The target, addiction module antidote protein HigA from Pseudomonadota: MPEMFDPPHPGSSLASARDALNLSAEQFASNLSVSSKSISQVIRGEAPITPELAVKFTSAISGPDSAMWLRMQATYDDWQRKHHNPQEL

The starting 68-residue minibinder: MKKKIKKILKKIIKIIDEIFYKIIYLLKTQYKKSKKKSKKIIKKIVVLVFKIYIKMIRKLKKIIKILN

The predicted pose of the binder on its target:
């Protein structure tokens, strides 16, 4: 019974936070003091959450702290590294 | 009294953070495994959990700030 084998990309949680705040992509990026392009890349899973981004998220969002954002990223990276070769006998 | 209350509130925030992390991790993992109709429901639940969590943390941090 496999459970929680495949952690989500942390960008999906960032998008969930934006939706929870009822912010447009532009407003969200402005509140975070990050470009719309950078946020879009993270939300789409094309860029990781860096320590610098995590600090900005924590400053603007009264929810997850920097450690939690980085924990989400580390969990995703660790699982991807370990399970990049899914088929083995 | 104020100092003790602040310590209790900070401990409560840490507990809420851990519960939130585990709930979101579970919900998003279930999202990946679920069918199309269930994906929409799970996504709405995730957004709702985020709303509740953000509001709770914001209120608790405001109370801590007032007690300074």
């Amino acid at each position: 019974m496999p459970e929680m084998f495949d952690p989500p990309h942390p960008g999906s949680s960032l998008a969930s936070a934006r939706d929870a705040l009822n912010l447009s992509a532009e407003q969200f990026a402005s509140n975070l003091s990050v470009s719309s392009k950078s946020i879009s890349q993270v939300i789409r899973g094309e860029a990781p959450i860096t320590p610098e981004l995590a600090v900005k998220f924590t400053s603007a969002i009264s929810g997850p702290d920097s450690a939690m954002w980085l924990r989400m990223q580390a969990t995703y990276d660790d699982w991807q590294r370990k399970h990049h070769n899914p088929q083995e006998l | 009294m104020k100092k003790k209350i602040k310590k209790i509130l900070k401990k409560i925030i840490k507990i809420i953070d851990e519960i939130f992390y585990k709930i979101i991790y579970l919900l998003k993992t279930q999202y990946k495994k679920s069918k199309k109709k269930s994906k929409k429901i799970i996504k709405k639940i995730v957004v709702l959990v985020f709303k509740i969590y953000i509001k709770m943390i914001r209120k608790l941090k405001k109370i801590i700030k007032i007690l300074n």

The binder laid two helices across HigA. Helix 1 ran from the target's Met68, Arg71 and Met72 to its N-terminal loop around Pro7. Helix 2 covered the target's helical stretch from Ser13 to Leu21 and its Ser62–Pro64 loop. All structures and outcomes here were computed, and none was tested by experiment.

The first design made Ile54→Met in helix 2, where isoleucine rested on HigA Leu21. The edit was predicted to be harmless but no help, and was not kept. Methionine added contacts with the target's Ile61 and Ser62, apparently to little effect.

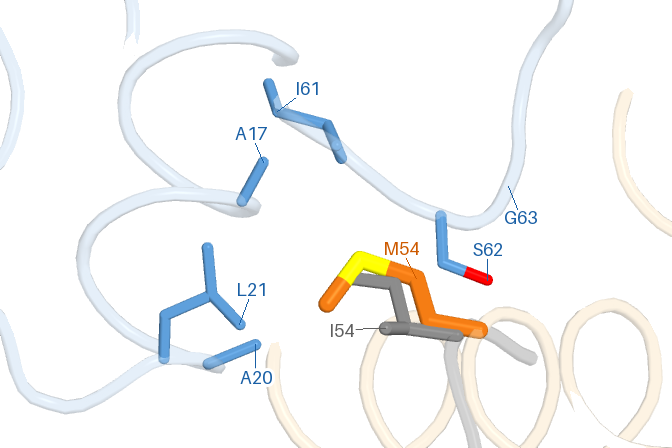
Ile54→Met near HigA Leu21, Ile61 and Ser62, with the old side chain gray, the new one orange and target residues blue. Only one of the repeated predictions is pictured each time, with dashes for its possible hydrogen bonds; only those that persist from model to model count as bonds in the text.

Phe50→Ser replaced a ring lying against HigA Ser13, Ser16 and Ala17. The modelled interaction got far weaker. The binder could no longer be placed reliably, suggesting that these small target residues need a large side chain over them.

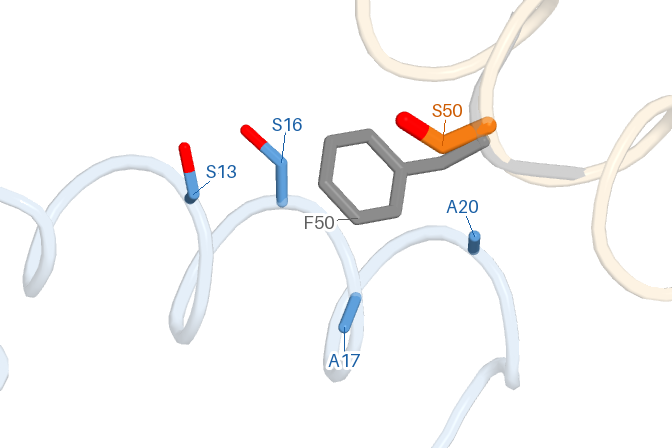
Phe50→Ser, laid onto the parent's pose, beside HigA Ser13, Ser16 and Ala17.

Lys33→Arg changed a helix 1 residue that only grazed HigA Glu3. It was predicted to improve binding, and this design became the parent sequence. Arginine merely brushed the target's Phe5, so the contacts did not explain the gain.

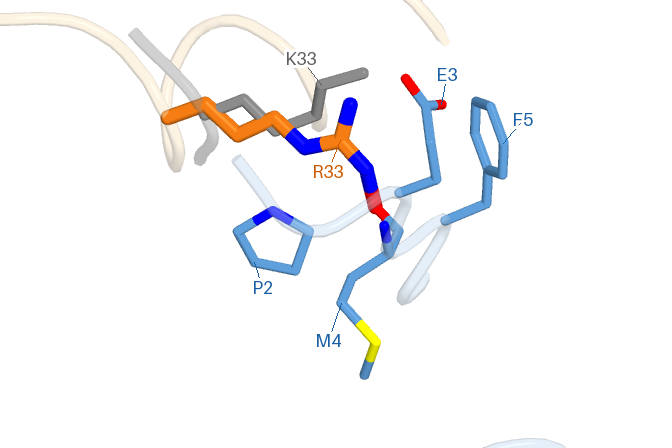
Lys33→Arg near HigA Glu3 and Phe5.

Tyr21→Asp replaced a helix 1 tyrosine that leaned on HigA Arg71 and Met72 and hydrogen-bonded to Thr75. Predicted binding was severely impaired. No dependable pose emerged, probably because a short, charged aspartate could supply neither the ring's surface nor its hydroxyl's reach.

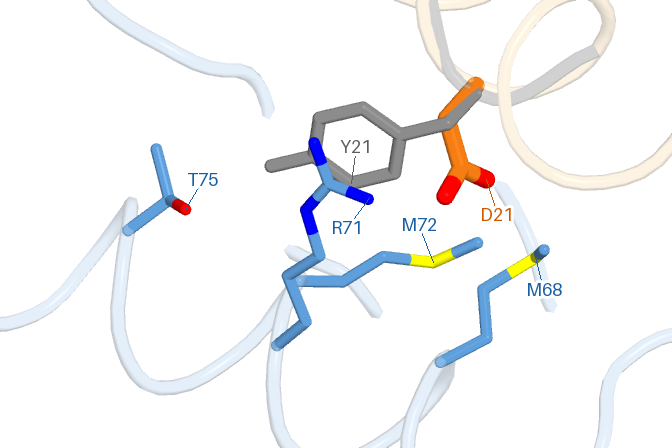
Tyr21→Asp, laid onto the parent's pose, beside HigA Arg71, Met72 and Thr75.

Next came Arg33→Lys + Phe50→Glu + Tyr53→Ile. Arg33 had brushed HigA Phe5, Phe50 had covered the target's Ser13–Ala17 patch, and Tyr53 had lain on its Gly63 and Pro64, hydrogen-bonding to the Gly63 backbone. The combination was predicted to be very harmful. It gave no convincing complex, plausibly through losing both rings, though the individual effects could not be separated.

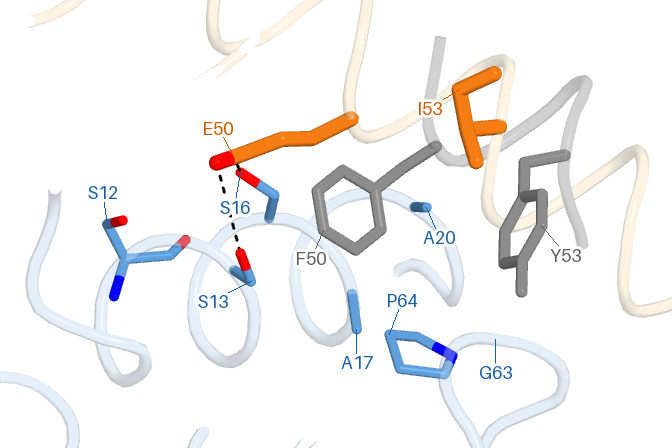
Phe50→Glu + Tyr53→Ile near HigA Ser16, Ala17, Gly63 and Pro64.

Lys51→Arg altered a helix 2 residue resting on HigA Ala20. The modelled interaction was essentially unchanged, and lysine stayed. Arginine added a hydrogen bond to that alanine's backbone, perhaps worth little in competition with water.

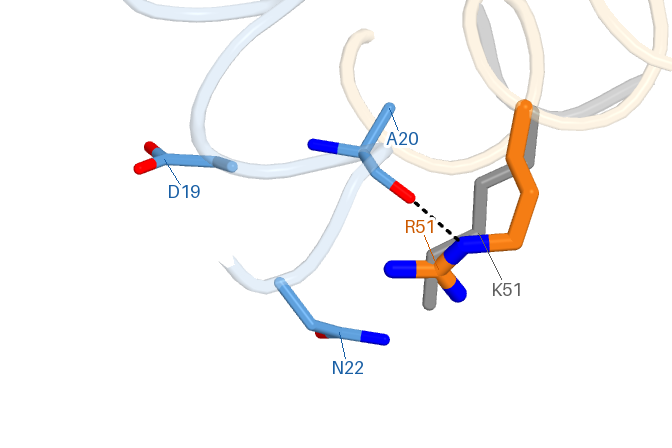
Lys51→Arg near HigA Asp19, Ala20 and Asn22.

Phe50→Ile put a branched aliphatic side chain where the ring had met HigA Ser13, Ser16 and Ala17. This was predicted to weaken binding greatly. Isoleucine touched the target's Ser16, Ala17 and Ala20 but not Ser13, while binder Lys28 lost a hydrogen bond to HigA Ser12 and binder Arg58 left HigA Ser62. Hydrophobicity alone seemed insufficient without a suitable shape.

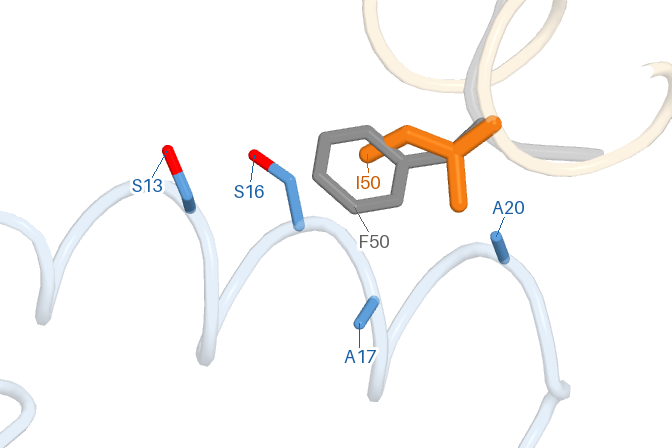
Phe50→Ile beside HigA Ser13, Ser16, Ala17 and Ala20.

Ile54→Leu exchanged the residue on HigA Leu21 for its isomer. The modelled interaction got weaker. Leucine touched the same partner, so the contacts offered no explanation.

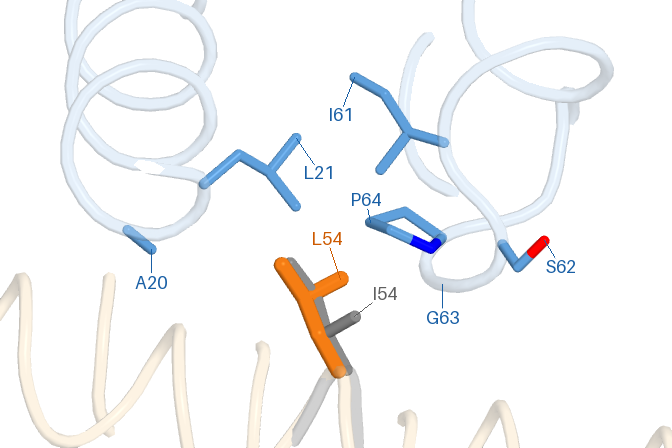
Ile54→Leu near HigA Leu21, Ile61 and Ser62.

Lys32→Trp replaced a helix 1 lysine that formed a salt bridge with HigA Asp6, hydrogen-bonded to the Pro7 backbone and lay against Pro8. The edit was predicted to impair binding. Tryptophan kept only the Pro8 contact, and binder Tyr25 lost its hydrogen bond to the HigA Phe5 backbone. Bulk was probably a poor substitute for polar contacts along this loop.

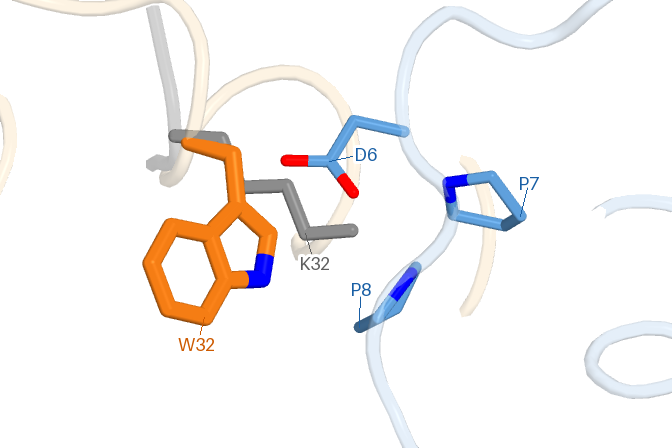
Lys32→Trp beside HigA Asp6, Pro7 and Pro8.

Lys36→Gly removed a helix 2 side chain with no lasting target contact. Predicted binding held level, and the parent sequence stood. Glycine did not engage HigA either.

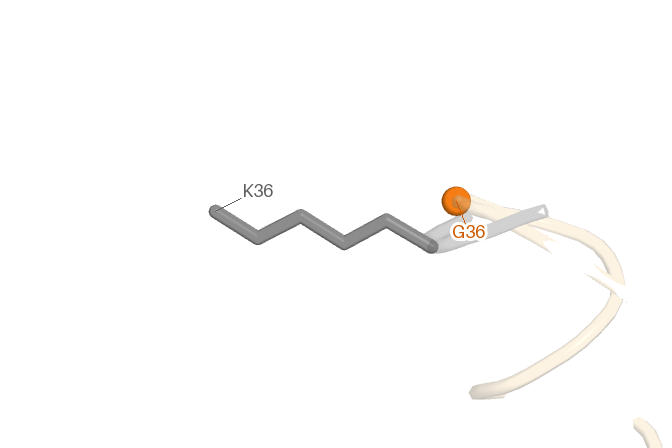
Lys36→Gly, with no target residue close enough to draw.

In Lys28→Glu + Arg33→Lys + Phe50→Leu, the old Lys28 had touched HigA Pro8, Ser12 and Ser13 and hydrogen-bonded to Ser12 and Ser16. Arg33 had skimmed the target's Phe5, and Phe50 had covered its Ser13–Ala17 patch. Together the edits were predicted to weaken binding. Glutamate bonded to HigA Ser12 and Ser13 but not Ser16, Lys33 settled on HigA Phe5, and leucine reached only HigA Ser16 and Ala17. Binder Lys43 gained hydrogen bonds to the target's Ser12 and Ser16, possibly cushioning a loss that could not be assigned to one edit.

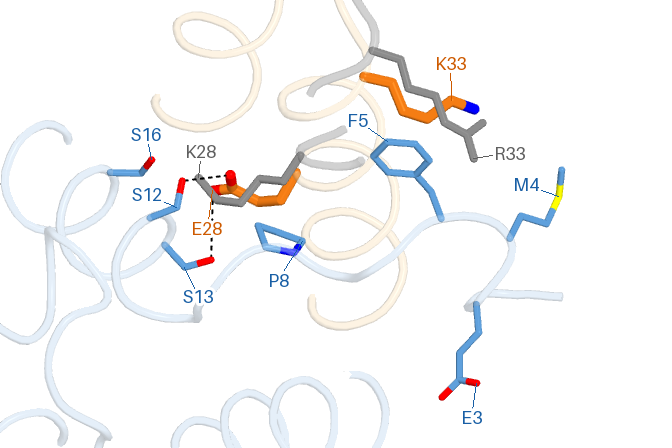
Lys28→Glu + Arg33→Lys near HigA Phe5, Pro8, Ser12 and Ser13.

Glu18→Gln + Lys32→Arg + Tyr53→Ala changed, respectively, the salt-bridge partners of HigA Arg71 and Asp6 and the ring on its Gly63 and Pro64. The modelled interaction became much weaker. Without a trustworthy pose, the lost charge and lost ring were both reasonable suspects.

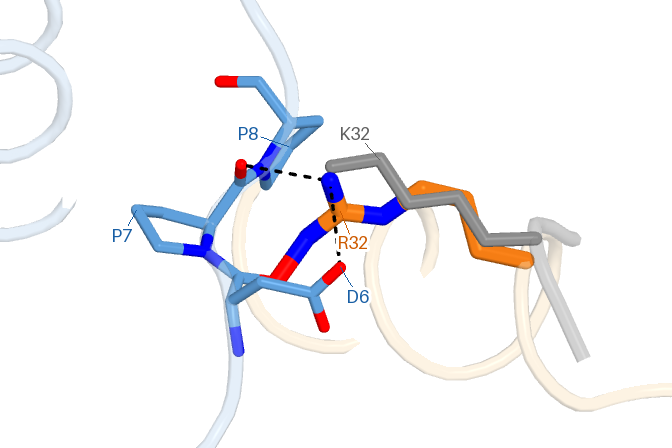
Lys32→Arg beside HigA Asp6, Pro7 and Pro8.

Glu18→Arg + Tyr25→Glu + Lys28→Val lay entirely in helix 1. Glu18 had paired with HigA Arg71, Tyr25 had met the target's Phe5 backbone and Pro7, and Lys28 had bonded to its Ser12 and Ser16. This set was predicted to impair binding severely. The binder's placement became uncertain; repulsion from HigA Arg71 and lost hydrogen bonds may each have contributed.

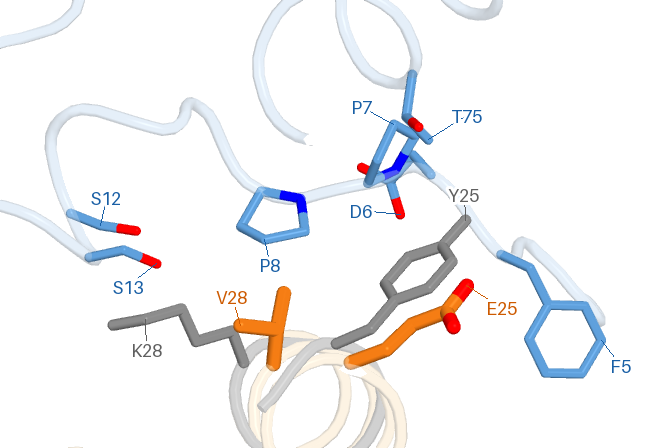
Tyr25→Glu + Lys28→Val, laid onto the parent's pose, near HigA Phe5, Pro7 and Ser12.

Ile24→Asn changed a helix 1 residue in marginal contact with HigA Ser13. The modelled interaction got stronger, and Asn24 joined Arg33 in the parent sequence. Asparagine hydrogen-bonded to that serine, and binder Phe50 gained contact with HigA Pro64. Giving the hydroxyl a polar partner probably helped outweigh the loss of a bond from Lys28 to HigA Ser12 and of Lys32's contact with HigA Pro8.

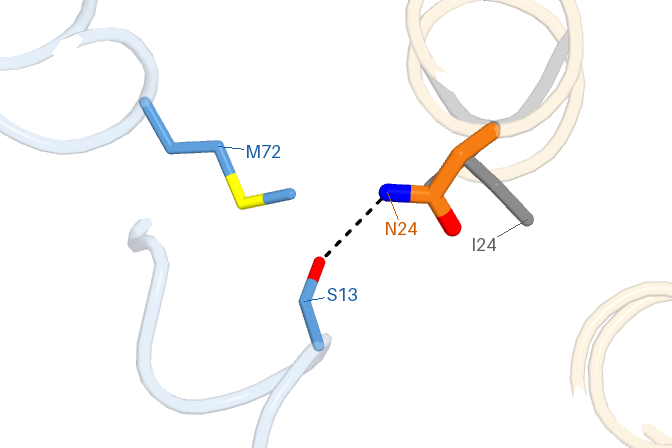
Ile24→Asn near HigA Ser13 and Met72.

Lys3→Glu reversed a charge early in helix 1, where the lysine had no steady partner on HigA. It was predicted to be harmless, without benefit, and was not carried forward. Glutamate found no partner either, although binder Leu26 now touched HigA Met1.

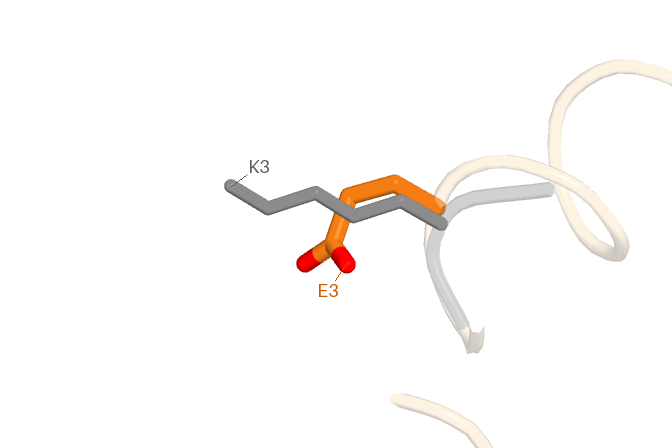
Lys3→Glu, with no target residue near enough to show.

In Met1→Ser + Lys28→Gln + Gln30→Lys, only Lys28 had consistently engaged the target, at Pro8, Ser12, Ser13 and Ser16. The design was predicted to strengthen binding and became the parent sequence. Gln28 lay against HigA Pro8 and hydrogen-bonded to Ser12 and Ser16, while the other new residues stayed unengaged. Binder Lys43 gained a salt bridge with HigA Asp19, and binder Lys32 regained HigA Pro8 but lost a bond to the Asp6 backbone. A neutral amide may suit these serines, but no edit was tested alone.

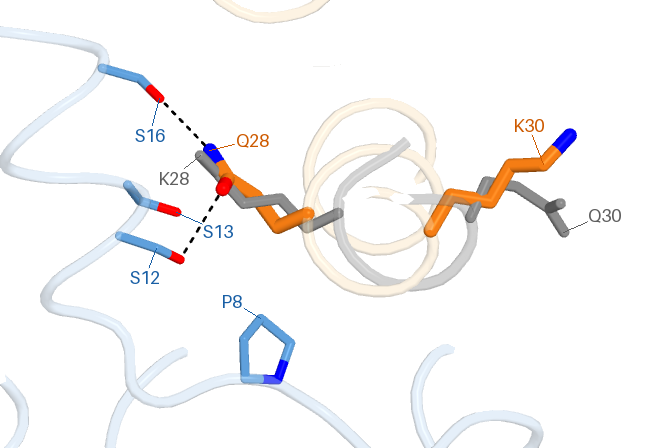
Lys28→Gln + Gln30→Lys with HigA Pro8, Ser12 and Ser16.

Lys51→Arg recurred on this new parent sequence, with lysine still against HigA Ala20. Predicted binding hardly moved, so the edit was dropped. Arginine hydrogen-bonded to the backbones of the target's Asp19 and Ala20, but extra contacts again brought no evident advantage.

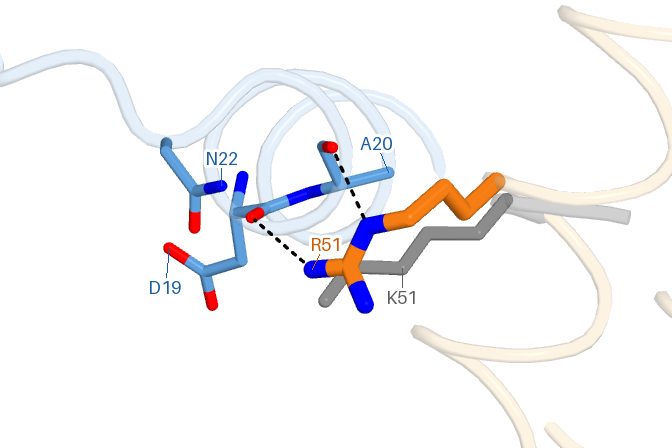
Lys51→Arg beside HigA Asp19 and Ala20.

Asn24→Met + Tyr25→Leu + Val46→Gln replaced the amide bonded to HigA Ser13, the ring on its Pro7 and a valine grazing its Ser16. The edits were predicted to be very harmful. Leu25 still touched the proline, but Met24 and Gln46 made only glancing contacts, and binder Gln28 lost its bonds to HigA Ser12 and Ser16. Disruption of the hydrogen bonding around the serines was a likely cause, though no single edit could be blamed.

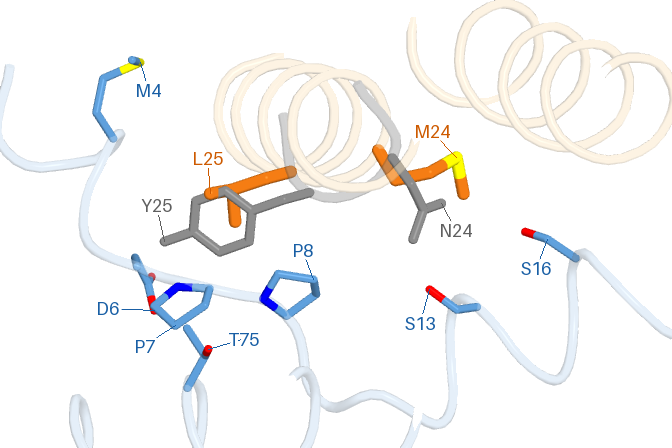
Asn24→Met + Tyr25→Leu near HigA Pro7, Ser13 and Ser16.

The best design overall carried Met1→Ser + Ile24→Asn + Lys28→Gln + Gln30→Lys + Lys33→Arg: SKKKIKKILKKIIKIIDEIFYKINYLLQTKYKRSKKKSKKIIKKIVVLVFKIYIKMIRKLKKIIKILN

Its interface was modelled with confidence, and its predicted binding was far stronger than that of the starting design.

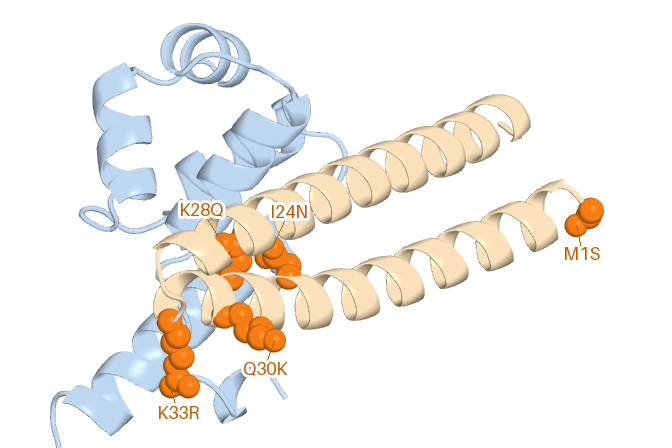
The final complex, with HigA pale blue, the binder pale orange and side chains that differ from the start as orange spheres.

Against HigA, the predictions favor aromatic packing combined with polar partners for the target's serines. The clearest anchors were binder Phe50, over HigA Ser13, Ser16 and Ala17, and binder Tyr21, against HigA Arg71, Met72 and Thr75. Tyr53 on the target's Gly63–Pro64 loop, Tyr25 on its Pro7 and Glu18 opposite its Arg71 also look worth keeping, although they changed only in combinations.

For the serines, the predictions favor asparagine at binder position 24 and, less certainly, glutamine at 28. They also favor Lys32 opposite HigA Asp6 and arginine at 33, while Lys43 may help by pairing with HigA Asp19. They argue against serine or isoleucine at binder position 50, aspartate at 21, tryptophan at 32 and leucine at 54, and give no reason to add contacts through arginine at 51 or methionine at 54.